Our target is late lactation protein B, from marsupials: MKVLFLTIALSLFSILQAQDSSSSEEQFEGTYFVKAIVTDSEFFEKNKPKALSPLTVTHLSNGDLEAKFTTNMNGICEEIKMKFEKTDKPGIFSTNDGSRQVLIEKTSVRDHWILFCEGELHGMQVRIAKLLGPHTDENPKAFQEFKKFVSLKRFNEEKINIPRQTETCIPEHV

We start from this 75-residue helical minibinder: MKKETEEAILEKLIQVEAIGRGGAGPKEYKKAYDIIMRNFTEEERKVYEEMMKEYGLKNSYEAVEFLQEEIKKEQ

Computed backbone of the complex, before any changes:
């Protein structure tokens, strides 16, 4: 009887913890600066980003995410929108065509997130990790968690780039 | 000679490649590529198309690598 109660309590505890962890990405909404970035891509070693536009994240009614940013393309400010389709795995999304998988992981620091993207472009693998934060100020604790994540994912942490925080350009007309 | 044109092409192609390789994906890359191609000047388009054909370059990544080496040789 005592062993049975303990077994049931442990099972319920595991179920409750799984439910709590599955709700964490609901907080991933708003505008985030890219605080740090690392990639395996040789392209980014040669063409390191000096400044990156913030990412704005919105939840859609079906549980998908819309992520958007602006970029200056040939003097014209363009808005790029991406749809992250929810999967059956908490915190894991895919693009519309399934070509990219995105892991969104919460850090221990409020409003700081790790975005890990994998996929292919031109037949070459693309792996990129980003530390996202709500402000331009540095957060050493969030950065240390990012370095641990980067190491666990087998990135070279010496290749972590800290982009400058710049103003987002404004599209002239929608 | 045409160094200024090559530099302008390179700068535009780097922006396109950064979008696709920065996690946005192939659909967003295609949109960015189309935008940049429309914004080439007539001279830039001619140089880009001739370069891609003459050297058998298959995509904008190969074009970026080729242009980076060509511009380096001209310095």
């Amino acid at each position: 009887m005592k062993v049975l109660f303990l077994t049931i309590a442990l099972s319920l505890f595991s179920i409750l913890q799984a439910q709590d962890s599955s709700s964490s990405e609901e907080q991933f909404e708003g505008t985030y600066f890219v605080k740090a970035i690392v990639t395996d891509s040789e392209f980014f070693e040669k063409n390191k980003p000096k400044a990156l536009s913030p990412l704005t994240v919105t939840h859609l009614s079906n549980g998908d995410l819309e992520a958007k940013f602006t970029t200056n393309m040939n003097g014209i400010c363009e808005e790029i929108k991406m749809k992250f389709e929810k999967t059956d795995k908490p915190g894991i999304f895919s693009t519309n065509d399934g070509s990219r998988q995105v892991l969104i992981e919460k850090t221990s620091v409020r409003d700081h997130w790790i975005l890990f993207c994998e996929g292919e472009l031109h037949g070459m693998q693309v792996r990129i990790a980003k530390l996202l934060g709500p402000h331009t100020d540095e957060n050493p604790k969030a950065f240390q968690e990012f370095k641990k994540f980067v190491s666990l994912k087998r990135f070279n942490e010496e290749k972590i780039n800290i982009p400058r925080q710049t103003e987002t350009c404004i599209p002239e007309h929608v | 000679m045409k160094k200024e044109t090559e530099e302008a092409i390179l700068e535009k192609l780097i922006q396109v490649e950064a979008i696709g390789r920065g996690g946005a994906g192939p659909k967003e890359y295609k949109k960015a590529y189309d935008i940049i191609m429309r914004n080439f000047t007539e001279e830039e388009r001619k140089v880009y198309e001739e370069m891609m054909k003459e050297y058998g370059l298959k995509n904008s990544y190969e074009a970026v690598e080729f242009l980076q080496e060509e511009i380096k040789k001209e310095q």

The site offers hydrophobic side chains on the target's strands, including Met73, Ile80 and Met82, and on a helix carrying Phe43 and Phe44. Its polar groups include Asn47, Asn74, Arg100, His122 and Lys130. The binder meets them mainly with helices 1, 2 and 4. Every structure and outcome here is a computed prediction, untested by experiment.

We begin with G22D/G25W/K27H/V64W, which ranks worse than the starting design, our reference. Binder Asp22 trades glycine's backbone hydrogen bond to target Lys130 for a salt bridge. The new Trp25 lies against the target's Arg100 and Leu121, and Trp64 against its Phe43 and Asn47, while binder His27 stays peripheral. However, binder Arg21 loses target Phe43, and binder Tyr29 loses target Leu121. The added bulk may disturb existing packing.

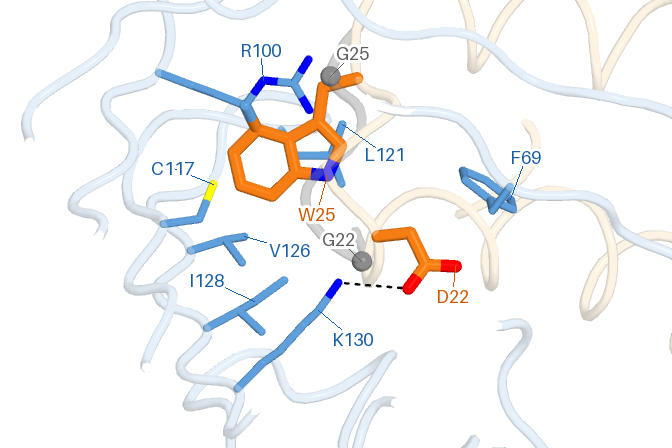
G25W and G22D near target Phe69, Arg100, Leu121 and Lys130, with old side chains gray, new ones orange and target residues blue. Only one of the repeated predictions is pictured each time, with dashes for its possible hydrogen bonds; the text counts only contacts that most of the models share.

Next, Q15W/E17Y/E28W/I35R gives a large predicted loss. No reliable pose emerges, so we can only read the old contacts. Binder Gln15 and Glu17 hydrogen-bond to the target's Asn74 backbone and His122, while binder Glu28 and Ile35 rest on the target's strands. Larger side chains may not fit these places.

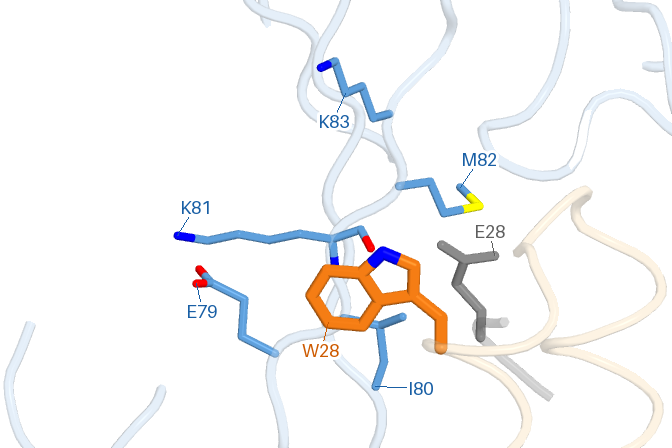
E28W beside target Ile80, Met82 and Lys83.

Y29M/I35E is a far poorer predicted binder, with no dependable placement. In the reference, binder Tyr29 lies against target Leu121 and His122, and binder Ile35 against target Glu78. Losing the ring could hurt, as could setting one carboxylate beside another.

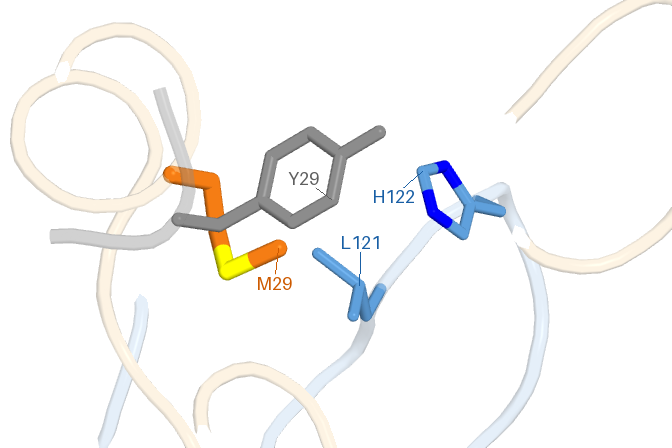
Y29M laid onto the reference pose, by target Leu121 and His122.

With I14A/E17D/N39T/Q68H, the design ranks far worse, and its pose is uncertain. Originally, binder Ile14 and Gln68 both meet target Asn47, and binder Glu17 and Asn39 meet target His122 and Asn74, respectively. The replacements generally have less reach, which may loosen several contacts at once.

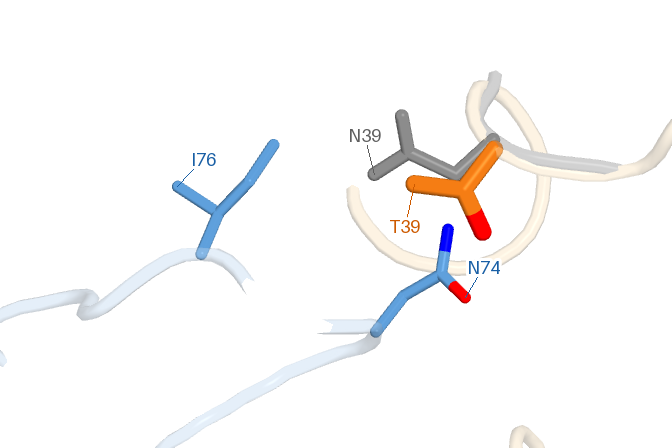
N39T overlaid on the reference pose, near target Asn74 and Ile76.

K12W/I14L/E17D/Q68H is predicted to destabilize the complex. The pose shifts, with binder Trp12 on target Met73 and binder Leu14 along target Asn47 to Pro49. Binder His68 keeps the hydrogen bond to target Asn47. But the shorter Asp17 no longer bonds to target His122, and binder Gly22 lets go of target Lys130, losses that may outweigh the new contacts.

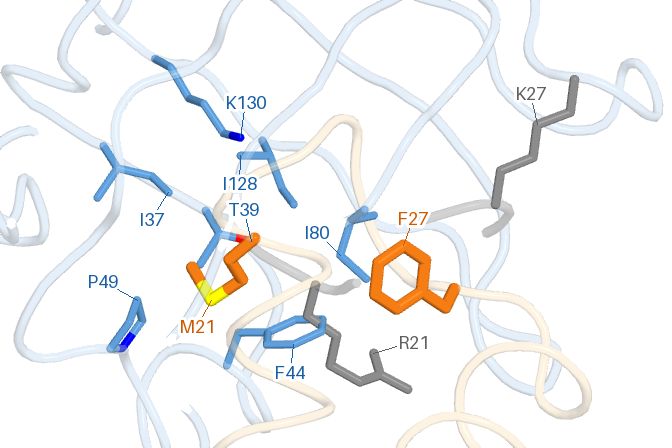
R21M and K27F near target Phe44, Pro49, Ile80 and Ile128, with the old binder laid onto the new pose.



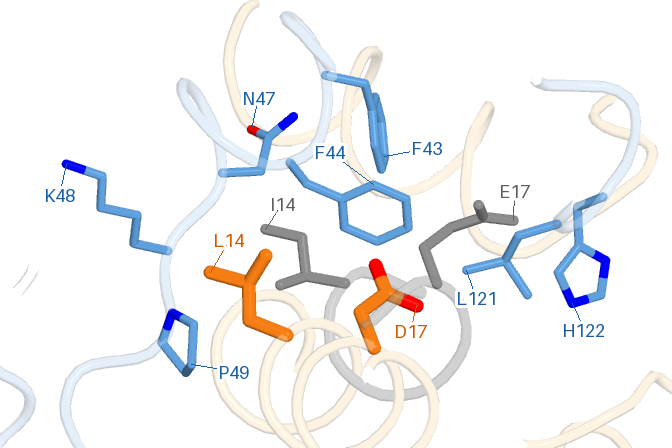
I14L and E17D among target Phe44, Asn47, Pro49 and His122.

Just ahead of that design in the sequence comes R21M/K27F/E28K/Y61A, which also ranks worse than the reference. Binder Met21 keeps arginine's contact with target Phe44 but exchanges the target's Phe43 and Leu121 for Thr39, Pro49 and Ile128. Binder Phe27 reaches target Ile80, while binder Lys28 leaves target Ile80 and Met82 for a salt bridge with Asp97. Binder Ala61 loses tyrosine's contact with target Met124. The surrendered packing may be the cost.

E17R/G25F brings a large predicted loss, without a trustworthy pose. Arginine reverses the charge of binder Glu17, the partner of target His122. Phenylalanine replaces a loop glycine that only grazes target Arg100, and may restrict that turn. Either swap could be responsible.

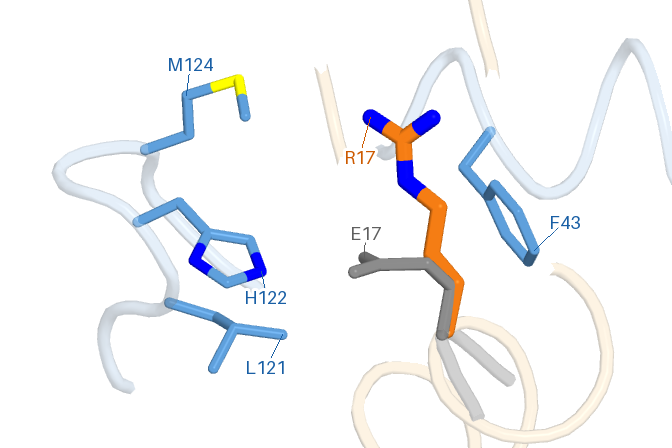
E17R placed on the reference pose, by target Phe43 and His122.

L10K/E28D/K31D/I36V ranks better and becomes the reference. Binder Asp28 keeps glutamate's contact with target Met82 and adds a hydrogen bond to the target's Lys83 backbone, a natural partner for a short carboxylate. Binder Val36 retains target Met73, while binder Lys10 and Asp31 contribute little or no contact. The pose also shifts, bringing binder Gln15 to target Thr71, so no single swap gets the credit.

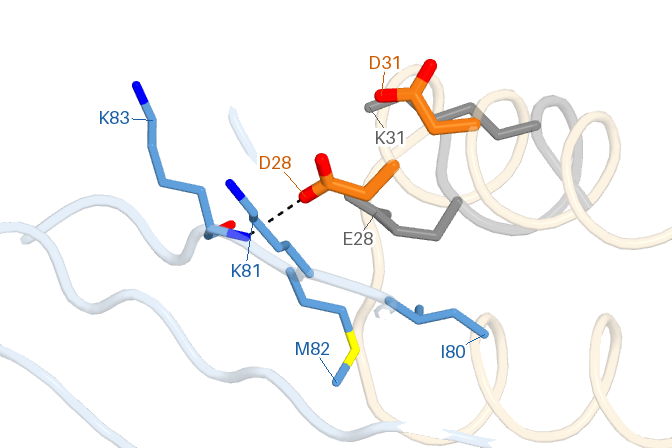
E28D and K31D, with target Ile80, Met82 and Lys83.

On that background, I19V/A24I/A32L/Q68D ranks far worse. Binder Ile19 touches target Phe69, Ile80 and Met82, whereas valine here keeps only Phe69. Binder residue 24 leaves target Met82 and makes a backbone hydrogen bond to target Arg100, and binder Leu32 finds no steady partner. Binder Asp68 loses the hydrogen bond to target Asn47. Both hydrophobic and polar anchoring appear to suffer.

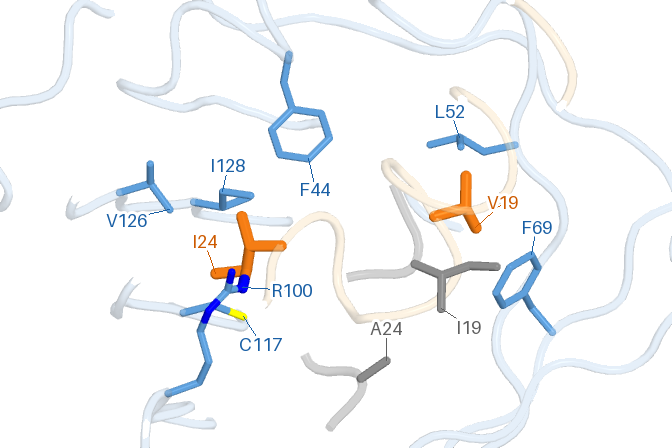
A24I and I19V near target Phe69 and Arg100, with the old binder laid onto the new pose.

P26K/N59D makes a poorer predicted binder. Binder Lys26 replaces proline's packing against target Asp97 with a backbone hydrogen bond, and binder Asp59 only brushes target His122, where asparagine sits closely. Binder Gln68 also loses its bond to target Asn47. Proline's rigidity may help set the start of helix 2.

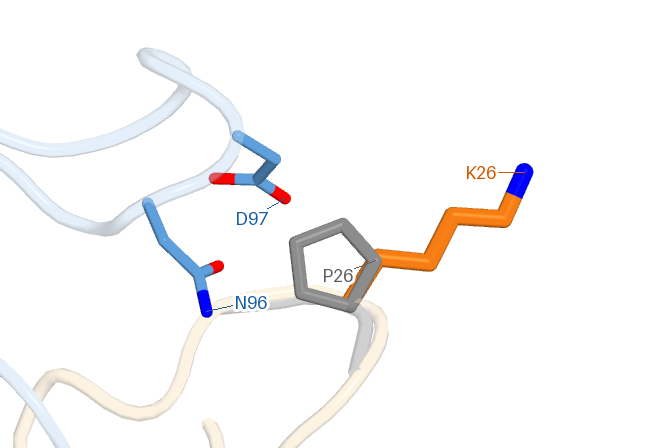
P26K beside target Asn96 and Asp97.

Q15V/A18Q/I19V/Q68N is a predicted gain, and we carry all four swaps forward. Binder Val15 gives up glutamine's hydrogen bond to target Thr71 and nestles against target Phe69 and Met73, which plausibly suit a compact hydrophobic group. Binder Gln18 makes only light contact, and binder Asn68 preserves the bond to target Asn47. Binder Val19 now holds both target Phe69 and Met82, so its fit seems to depend on its neighbours.

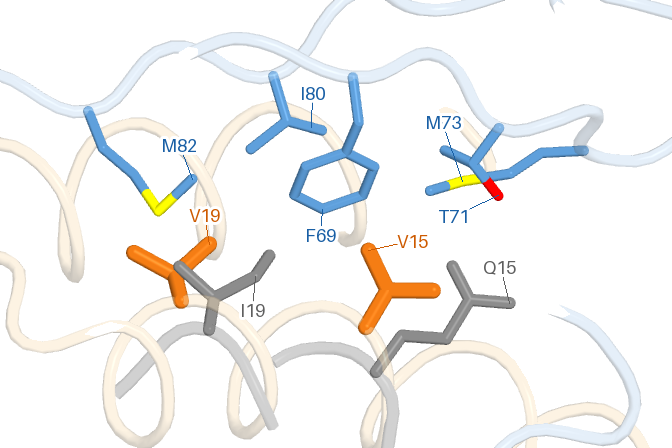
I19V and Q15V against target Phe69, Thr71, Met73 and Met82.

I14L/G22S is predicted to stabilize the complex, giving us a new reference. Where glycine only skims the surface, binder Ser22 touches target Met82 and hydrogen-bonds to target Lys130, a job suited to a small hydroxyl. Binder Leu14 keeps target Asn47 but leaves target Pro49, which binder Arg21 picks up. Either swap might supply the gain.

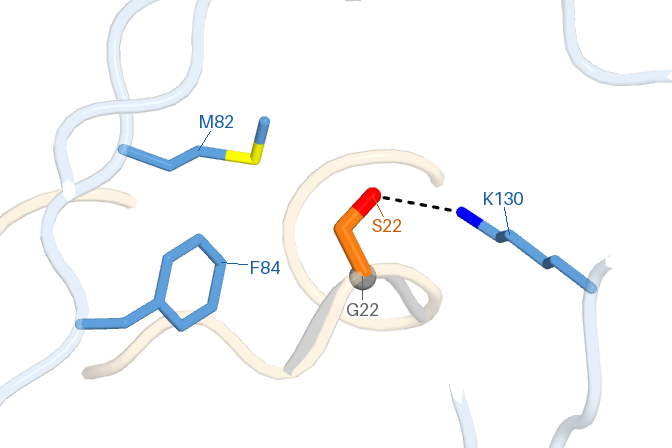
G22S beside target Met82, Phe84 and Lys130.

With V15W/E17Y, we see a large predicted loss. Binder Trp15 retains valine's contacts with target Thr71, Met73 and Ile80 but misses Phe69. Binder Tyr17 lies against target Phe43 and Phe44, without glutamate's bond to His122. Extra aromatic surface apparently cannot replace those interactions.

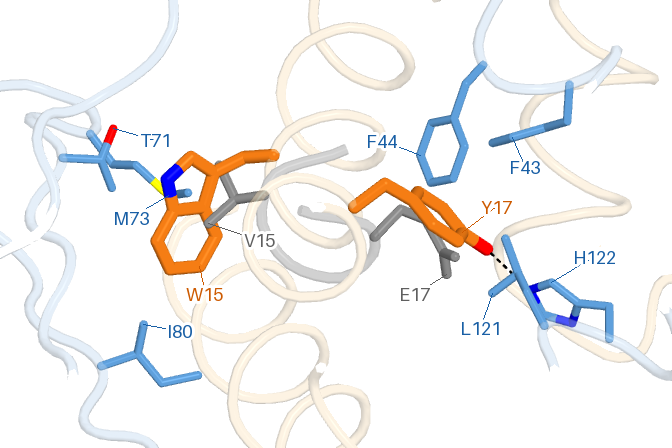
V15W and E17Y among target Phe43, Phe44, Met73 and His122.

Q18A/S22G ranks about the same, so the reference stands. Binder residue 18 draws back from target Phe69, and binder residue 22 loses its hydrogen bond to target Lys130. These lost contacts don't explain the tie. It suggests that serine is dispensable here, and that I14L may have contributed to the earlier gain.

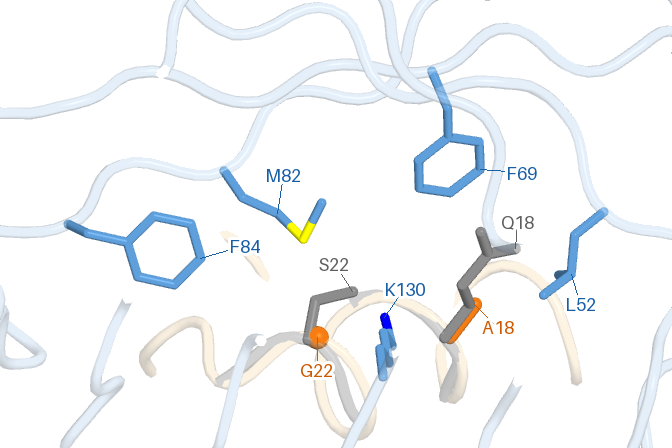
S22G and Q18A near target Phe69, Met82 and Lys130.

Q18M/I35V ranks worse. Binder Met18 moves from target Phe69 toward Ile37, Phe44 and Pro49, while binder Arg21 loses target Pro49 and Ile128. Binder Val35 keeps target Glu78 and Ile80 and adds Met73. Methionine may compete with the binder's own arginine for space, though neither swap is tested alone.

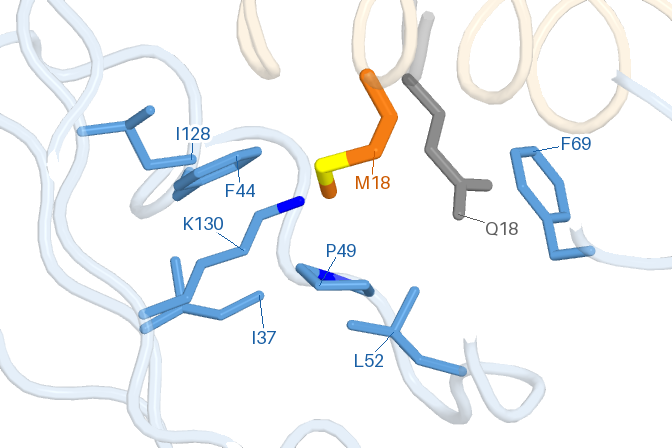
Q18M among target Ile37, Phe44, Pro49 and Phe69.

The best design overall carries L10K/I14L/Q15V/A18Q/I19V/G22S/E28D/K31D/I36V/Q68N. It ranks far better than the start, with a confidently predicted interface: MKKETEEAIKEKLLVVEQVGRSGAGPKDYKDAYDIVMRNFTEEERKVYEEMMKEYGLKNSYEAVEFLNEEIKKEQ

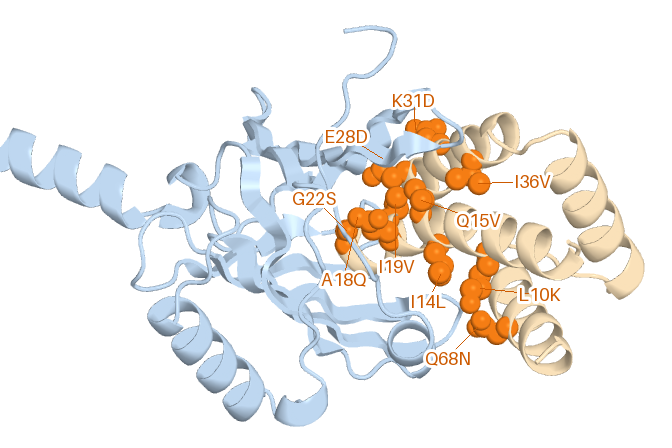
The final complex, with the target pale blue, the binder pale orange and side chains changed from the start as orange spheres.

So what does this target want? The predictions favor compact hydrophobic side chains at binder positions 15, 19, 24, 35 and 36, covering the target's strand surface around Phe69, Met73, Ile80 and Met82. Around that patch, they favor well-placed polar partners: binder Glu17 for target His122, binder Asp28 for the target's Lys83 backbone, and an amide at binder position 68 for target Asn47. The best design also keeps binder Arg21, Tyr29 and Tyr61 as packing residues, and a small side chain at position 22.

The predictions discourage tryptophan at binder position 15, charge at 35, and replacing Glu17, since every design with one of those swaps ranks below its reference. Because the swaps always come in groups, each of these preferences remains an inference.